# A minibinder against a rubrerythrin diiron-binding domain

The target was a rubrerythrin diiron-binding domain-containing protein from a Chloroflexota bacterium, possibly just one domain of the full protein. The site was a largely helical surface with polar, charged and hydrophobic side chains. Every structure and effect described here was computed, and none rests on a binding measurement.

Target sequence: MSILLSGTDVIDLAVQLETQGEAFYRQAGQNTAAPEAAALFAELAEEEARHRETFQGLSSAIRVTEIDPTTWEEAAGYIEATINREFFGPDAPILEAAAAGNDLPTLFRRAIAFEQQTLLFFYTLRDLVQPANRHIIDRIIAEEKRHVFNLAARLDQL

Starting binder, 82 residues: SRREEALRRLDEAERLLDSAPPSDATDDLRRLAREVKERFEQGREEPFTFRTKDGVEQRYFVRSPLFAGLNAFFLIFMALAL

This is the structural model for those sequences.
């Protein structure tokens, strides 16, 4: 029996990805001895938590009109295929980063890879939601891009 | 099927977590993997709240192969990162 997709399914996916990001950054901060890096990871965990709360609020406020089920089935398939490519395809940087050593540059590369997977989903999500909701997604995309920039800058200083 | 693939990935996550160095993080992730797998096998559709040993509450969705697959990929990523 297939499950019908809805606007809340896509927002619940966003909540899920932000929950996973928060969990990653919290563990990274707890496992990192360097104080400046640990503080950055704690800050990023807090930002991911705020994004999760934003999407949780959207799920409550815009728990929404069913959209065409065929459109959502195609979108869900596309989202899953895109996520599988980022995790397990020929260009799966998140798993390659995860399998590398345990040094601090590797931890930053893991963080960047996770942020890039999240951005890919949010760009797809942006195109699937009603135009009235796109500005919320655009703001979070901009914040996630800043995460990548800041992480890359720190990686370059190592 | 997508269901069978999600279950295989959850099994892989458990195997990786069982071989990871013991820690509060590894113990939390192993408990999460077990709970996600059990709820997905039972066909539970409601989200659940998972509580880490240090009291952080996290909400997880397991109601379809898509969510179960995302959780499996995340758990594998965390197991390899730890």
């Amino acid at each position: 029996m297939s499950i019908l997709l809805s606007g809340t399914d896509v927002i619940d996916l966003a909540v899920q990805l932000e929950t996973q990001g928060e969990a990653f950054y919290r563990q990274a901060g707890q496992n990192t001895a360097a104080p400046e890096a640990a503080a950055l990871f704690a800050e990023l965990a807090e930002e991911e938590a705020r994004h999760r709360e934003t999407f949780q609020g959207l799920s409550s406020a815009i728990r929404v009109t069913e959209i065409d089920p065929t459109t959502w089935e195609e979108a869900a398939g596309y989202i899953e295929a895109t996520i599988n490519r980022e995790f397990f395809g020929p260009d799966a940087p998140i798993l390659e980063a995860a399998a590398a050593g345990n040094d601090l540059p590797t931890l930053f590369r893991r963080a960047i890879a996770f942020e890039q997977q999240t951005l890919l989903f949010f760009y797809t999500l942006r195109d699937l939601v009603q135009p009235a909701n796109r500005h919320i997604i655009d703001r979070i995309i901009a914040e996630e891009k800043r995460h990548v920039f800041n992480l890359a800058a720190r990686l370059d200083q190592l | 099927s997508r269901r069978e693939e999600a279950l295989r990935r959850l099994d892989e996550a458990e195997r990786l977590l069982d071989s990871a160095p013991p820690s509060d993080a590894t113990d939390d992730l192993r408990r999460l993997a077990r709970e996600v797998k059990e709820r997905f096998e039972q066909g539970r559709e409601e989200p659940f709240t998972f509580r880490t040993k240090d009291g952080v509450e996290q909400r997880y969705f397991v109601r379809s192969p898509l969510f179960a697959g995302l959780n499996a990929f995340f758990l594998i990523f965390m197991a390899l990162a730890l």

The binder met the site mainly through its strand 2, its helix 3 and the loop between them. A script chose the mutations, all in the binder, and each mutant was compared with the parent sequence, the best design up to that point.

## Helix 3 and the strands

The first mutant combined L to Y at position 66, in helix 3, with L to I at position 82, the C-terminus. L66 had only grazed target L13, and L82 target N31 and N102. The pair was predicted to destabilize the complex severely. Neither new residue held a contact, and the binder shifted, losing target T19, R26 and Q30. The two effects could not be separated.

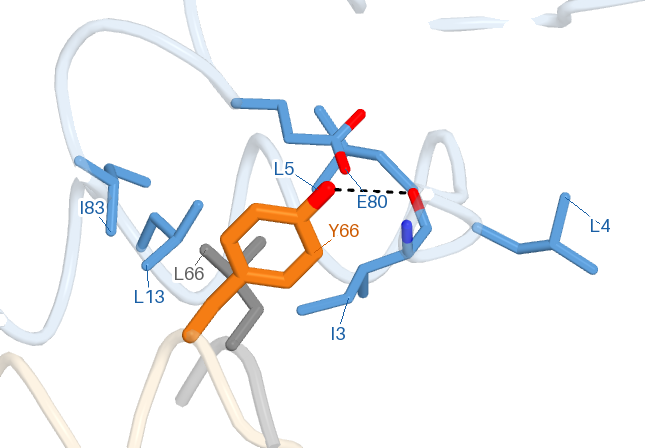
L to Y at position 66 near target L5, L13 and I83, with the old side chain gray, the new one orange and target residues blue. Each close-up shows one of several predicted models, with close polar atoms joined by dashes; the text follows the consensus of the predictions, so the two can differ.

R to P at position 59 replaced a strand 2 residue that brushed target Q16, T19 and Q56. This mutant scored far below the parent sequence and could not be placed reliably. Proline lacks a backbone NH and restricts the chain, which this strand, as it stood, may have accommodated poorly.

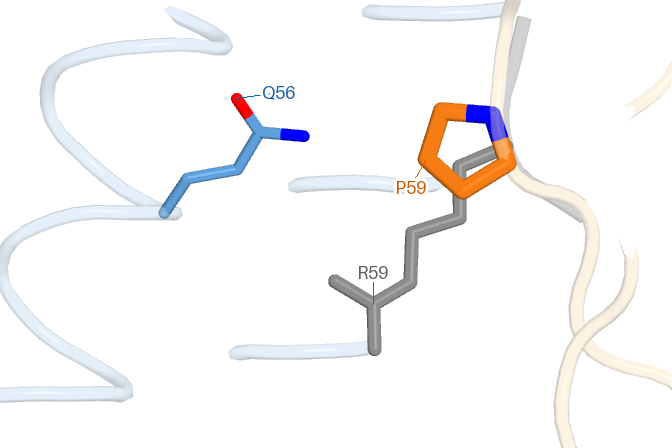
R to P at position 59 near target Q56, with mutant and parent superposed.

Y to H at position 60 came with R to N at position 63. Y60 had rested against target T19, while R63, in the following loop, formed salt bridges with target D9 and D12. Predicted affinity was much lower, with no dependable binding mode. Losing a positive charge beside the aspartates was a plausible cause, but so was shrinking the ring at 60.

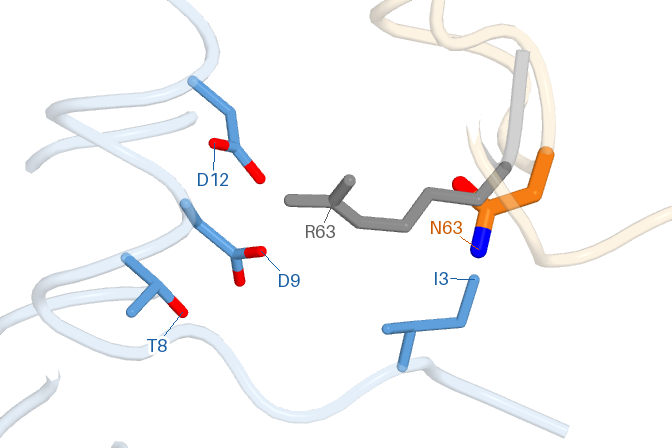
R to N at position 63 near target D9 and D12, with mutant and parent superposed.

T to A at position 52 altered a strand 1 residue that had no lasting contact with the target. The mutant was predicted to bind much more weakly. A52 made no contact either, yet binder D54 lost its hydrogen bond to target Q30, and packing against target Q16 and R110 suffered. Threonine favors strands, so the effect may have passed through the binder's own fold.

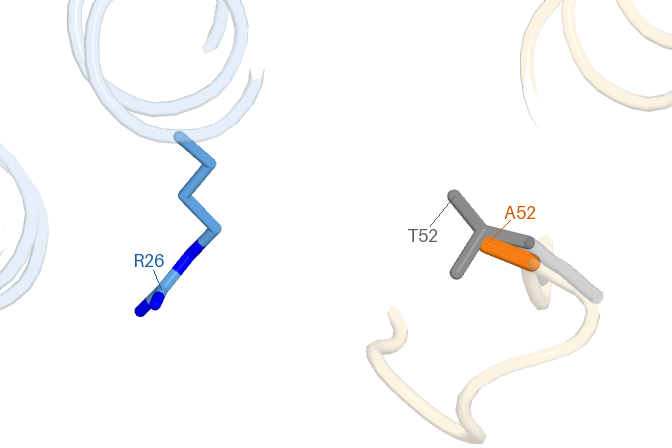
T to A at position 52, with target R26.

The next mutant carried R to E at position 59 and F to L at position 74. R59 had lain lightly on target Q16, T19 and Q56, and F74, in helix 3, against target Q20 and A23. It scored far below the parent sequence, and its placement was uncertain. Either the charge reversal or the lost ring could have been responsible.

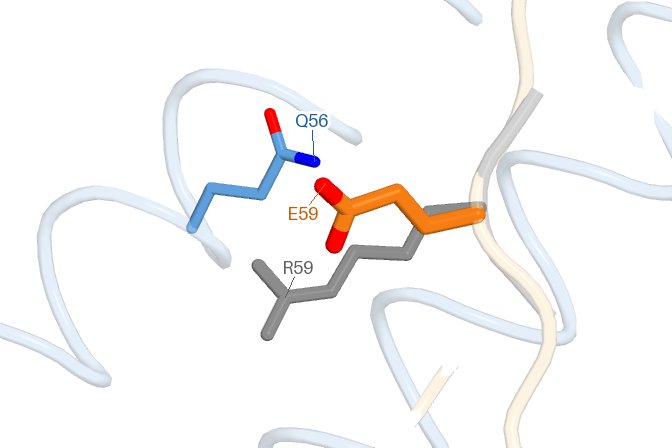
R to E at position 59 near target Q56, with mutant and parent superposed.

## The hydrophobic patch and the loops

F to W at position 73 enlarged a helix 3 residue that leaned on target F87. The mutation was predicted to destabilize the complex greatly. W73 reached target I94 and F114 as well as F87, but the binder moved and lost packing against target D12, R26 and R110. The larger ring seemed to gain locally at the expense of the overall fit.

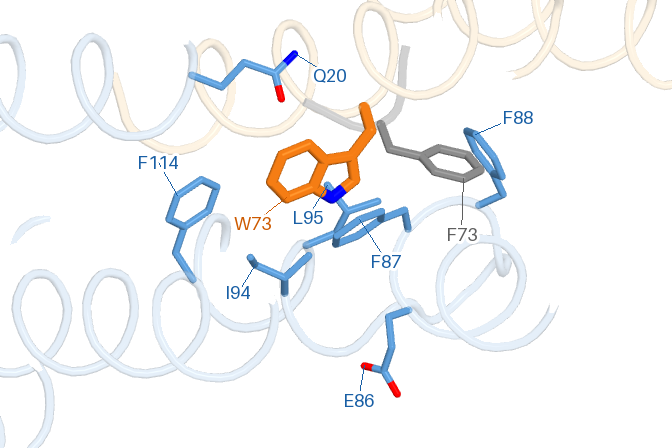
W in place of F at position 73, among target F87, I94 and F114.

F to L at position 61 changed a loop residue that covered target D12, V15 and Q16 and hydrogen-bonded to Q16 through its backbone. Predicted affinity fell steeply. L61 kept D12 and the hydrogen bond but no longer lay against V15 or Q16, and binder V56, Y60 and R63 lost packing too. The broad, flat ring probably helped seat this whole segment.

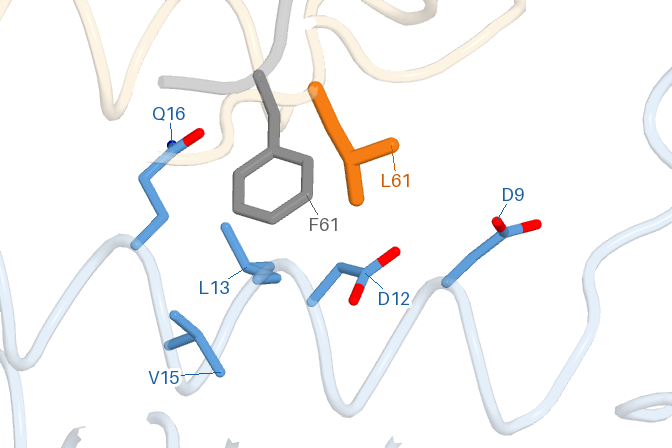
F to L at position 61 beside target D12, V15 and Q16.

T to D at position 52 was paired with D to T at position 54. T52 had stood clear of the target, whereas D54, in the turn between the strands, hydrogen-bonded to target Q30. The mutant scored far below the parent sequence and found no convincing placement. Aspartate suits turns better than strands and threonine the reverse, so either mutation may have disturbed the hairpin.

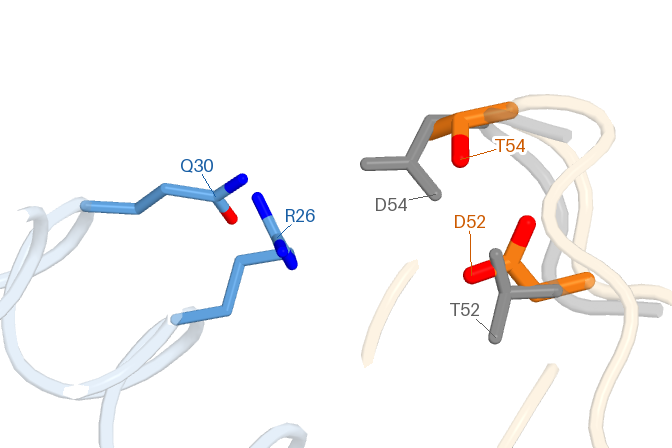
T to D at position 52 and D to T at position 54, near target R26 and Q30.

## Along helix 3

L to I at position 70 came with L to H at position 82. L70 had nestled against target L13 and I83, its backbone hydrogen-bonded to target Q20, while L82 skimmed target N31 and N102. Much weaker binding was predicted, with no reliable docking. Beta-branched isoleucine is less comfortable in a helix, though this mutant alone could not assign the loss.

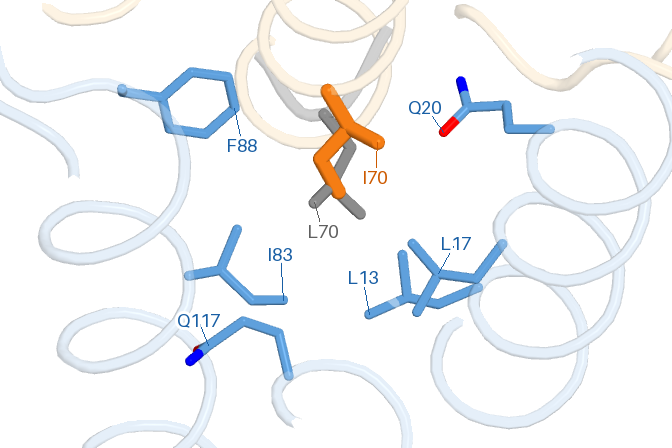
L to I at position 70 among target L13, L17, Q20 and I83.

Another mutant joined F to Y at position 67 with F to N at position 77. F67 had lain on target D12 and L13, and F77 among target F24, I94, A98 and R110. Predicted affinity was lower. Y67 added hydrogen bonds to the backbone of target D9 and L13, but N77 only grazed target A97 and R110. Binder helix 1 gained contacts around target F87 to G89, while those to target R26, Q30 and E80 were lost. A small polar residue in the hydrophobic patch was the likelier culprit.

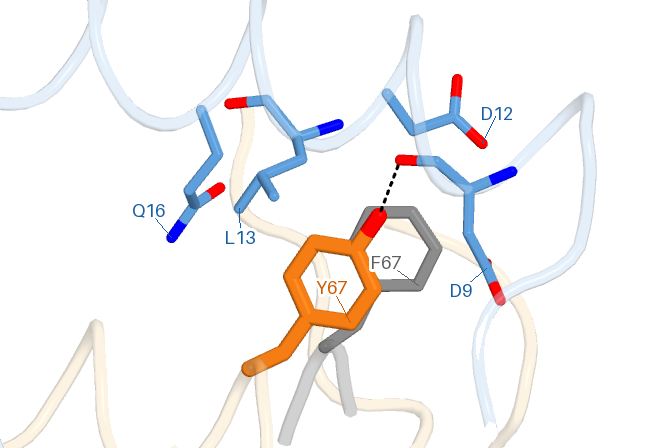
F to Y at position 67 beside target D9, D12, L13 and Q16.

M to L at position 78 replaced a side chain lying along target F24 and Q27. The mutant was predicted to bind far more weakly, and its position on the target was unresolved. Methionine's slender, flexible chain may have fitted where a branched one could not.

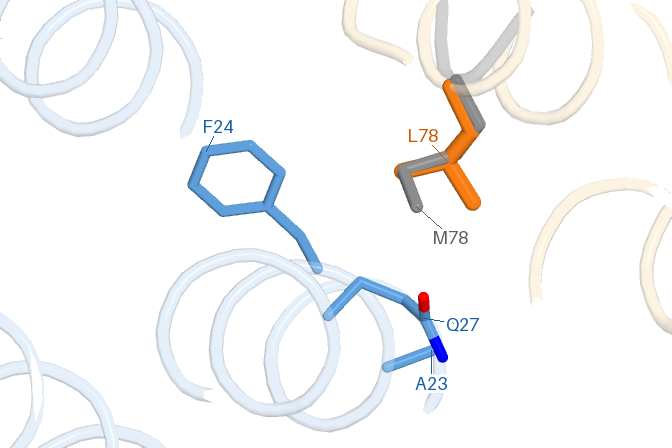
M to L at position 78 near target A23, F24 and Q27, with mutant and parent superposed.

F to M at position 77 exchanged the ring that sat among target F24, I94, A98 and R110. This scored far below the parent sequence and yielded no trustworthy complex. Together with the asparagine mutant, it suggested that the patch needed aromatic shape as well as hydrophobicity.

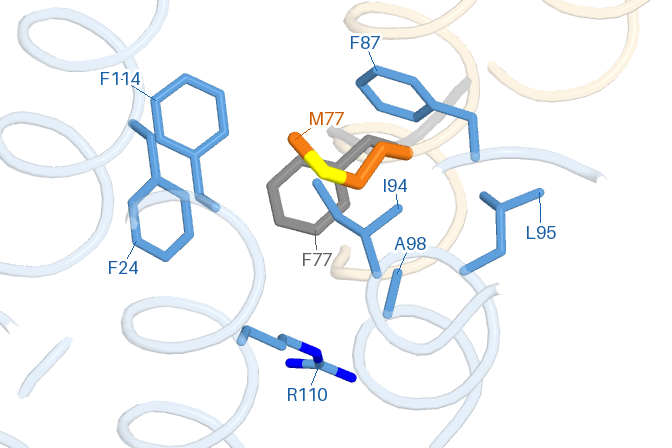
F to M at position 77 near target F24, I94, A98 and R110, with mutant and parent superposed.

## Strand 2, the middle of helix 3 and the periphery

Q to Y at position 58 was combined with R to P at position 59. Q58 had rested on target T19, and R59 had brushed target Q16, T19 and Q56. The pair was predicted to stabilize the complex, and this mutant became the parent sequence. Y58 spread over target T19, E22 and A23 and hydrogen-bonded to R26. P59 met target R52 and made a backbone hydrogen bond to Q16. Binder Y60 also gained packing against target Q16, although binder N71 lost its hydrogen bond there.

Proline alone had fared badly, so the tyrosine plausibly anchored the strand in a way that suited it. Y58 was never tested separately.

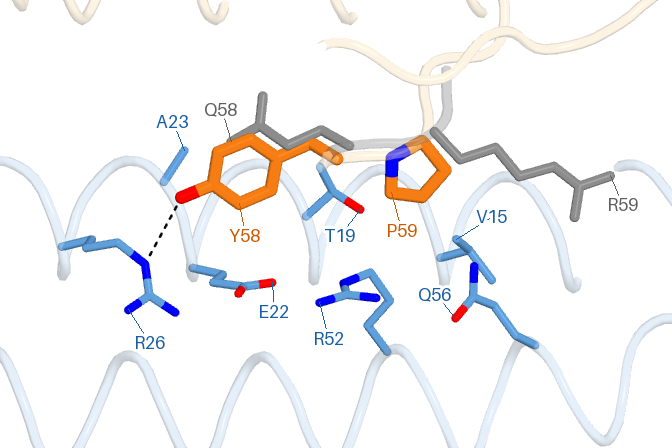
Q to Y at position 58 and R to P at position 59, with target T19, E22, A23, R26 and R52.

F to S at position 73 accompanied F to L at position 74. In this parent sequence, F73 touched target F87, F88, I94 and L95, and F74 target Q20 and A23. Predicted affinity was far lower. The binder docked differently, with L74 against target Q116, L119, L120 and Y123, and S73 just reaching Y123. One or both rings apparently helped specify the original placement.

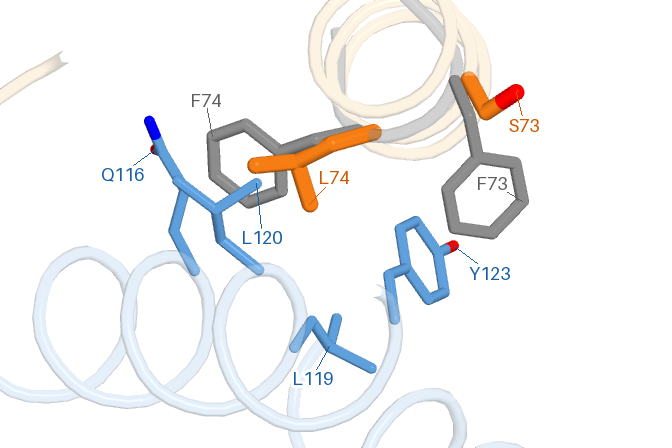
F to S at position 73 and F to L at position 74, with target Q116, L119, L120 and Y123 and the binders superposed.

F to G at position 73 removed the side chain facing target F87, F88, I94 and L95. This mutant was predicted to bind more tightly and was carried forward as the parent sequence. G73 itself merely skimmed target L95, but binder L66 gained packing against target L13, and binder L70 against target Q20 and I83. Binder R63 and F74 lost packing against target D12 and A23, respectively. Given the tryptophan result, bulk here may have kept helix 3 from settling onto the target.

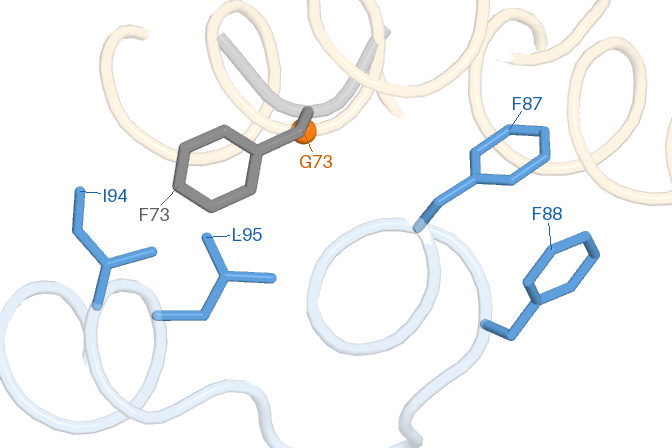
F to G at position 73 opposite target F87, F88, I94 and L95.

R to E at position 9, in helix 1, came with L to H at position 82. R9 had grazed target F88 and L95, and the backbone of L82 now hydrogen-bonded to target N102. Predicted affinity was essentially unchanged, and the parent sequence was kept. E9 brushed target P90, while H82 retained the backbone bond and added a hydrogen bond to target Q27. Both positions seemed peripheral, which pointed toward isoleucine in the earlier mutant at 70 and 82.

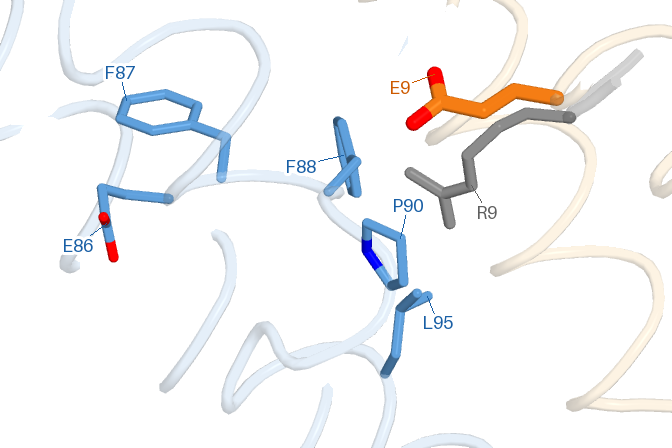
R to E at position 9 near target F88, P90 and L95.

F to L at position 74, on its own, replaced the ring lying against target Q20. The mutation was predicted to destabilize the complex severely. The binder again docked differently, with L74 on target Q116, L119, L120 and Y123. Every mutant carrying L74 had scored far below its parent, so losing this ring could account for the earlier relocation without blaming serine.

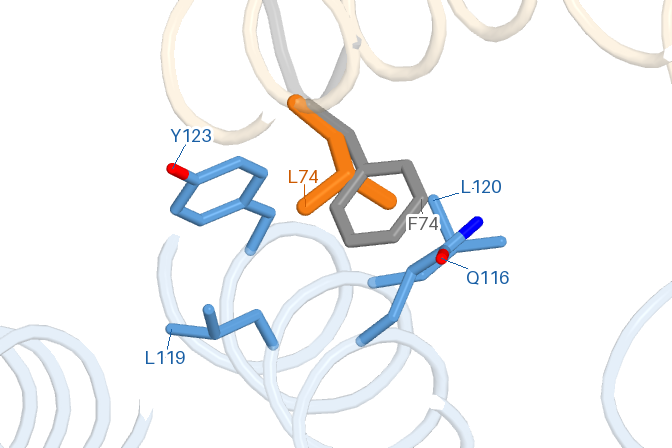
F to L at position 74, with target Q116, L119, L120 and Y123 and the binders superposed.

## What the target wants

The best design carried Q to Y at position 58, R to P at position 59 and F to G at position 73. It scored far above the starting binder, and its interface was predicted with confidence.

Final sequence: SRREEALRRLDEAERLLDSAPPSDATDDLRRLAREVKERFEQGREEPFTFRTKDGVEYPYFVRSPLFAGLNAGFLIFMALAL

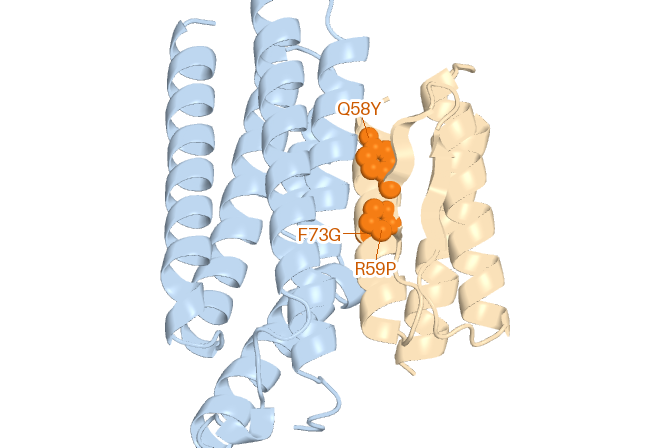
The final complex, with the target pale blue, the binder pale orange and side chains that differ from the start as orange spheres.

The predictions favored aromatic rings along the target helix running from D12 to R26: binder Y58 over T19 to R26, paired with P59, binder F61 over D12 to Q16, and binder F74 against Q20. They also favored binder F77 in the patch formed by target F24, I94, A98, R110 and F114, with flexible M78 beside it and glycine at 73 to leave room.

On less direct evidence, they favored keeping binder L70 against target L17 and I83, binder R63 opposite target D9 and D12, and binder T52 and D54 in the hairpin that reached target Q30. Binder positions 9 and 82 appeared more tolerant.

The changes to avoid, by these predictions, were non-aromatic replacements at 61, 74 or 77, tryptophan at 73, leucine at 78, alanine at 52, and proline at 59 without its tyrosine neighbor. Extra contacts at one residue were a poor guide unless the rest of the interface stayed seated.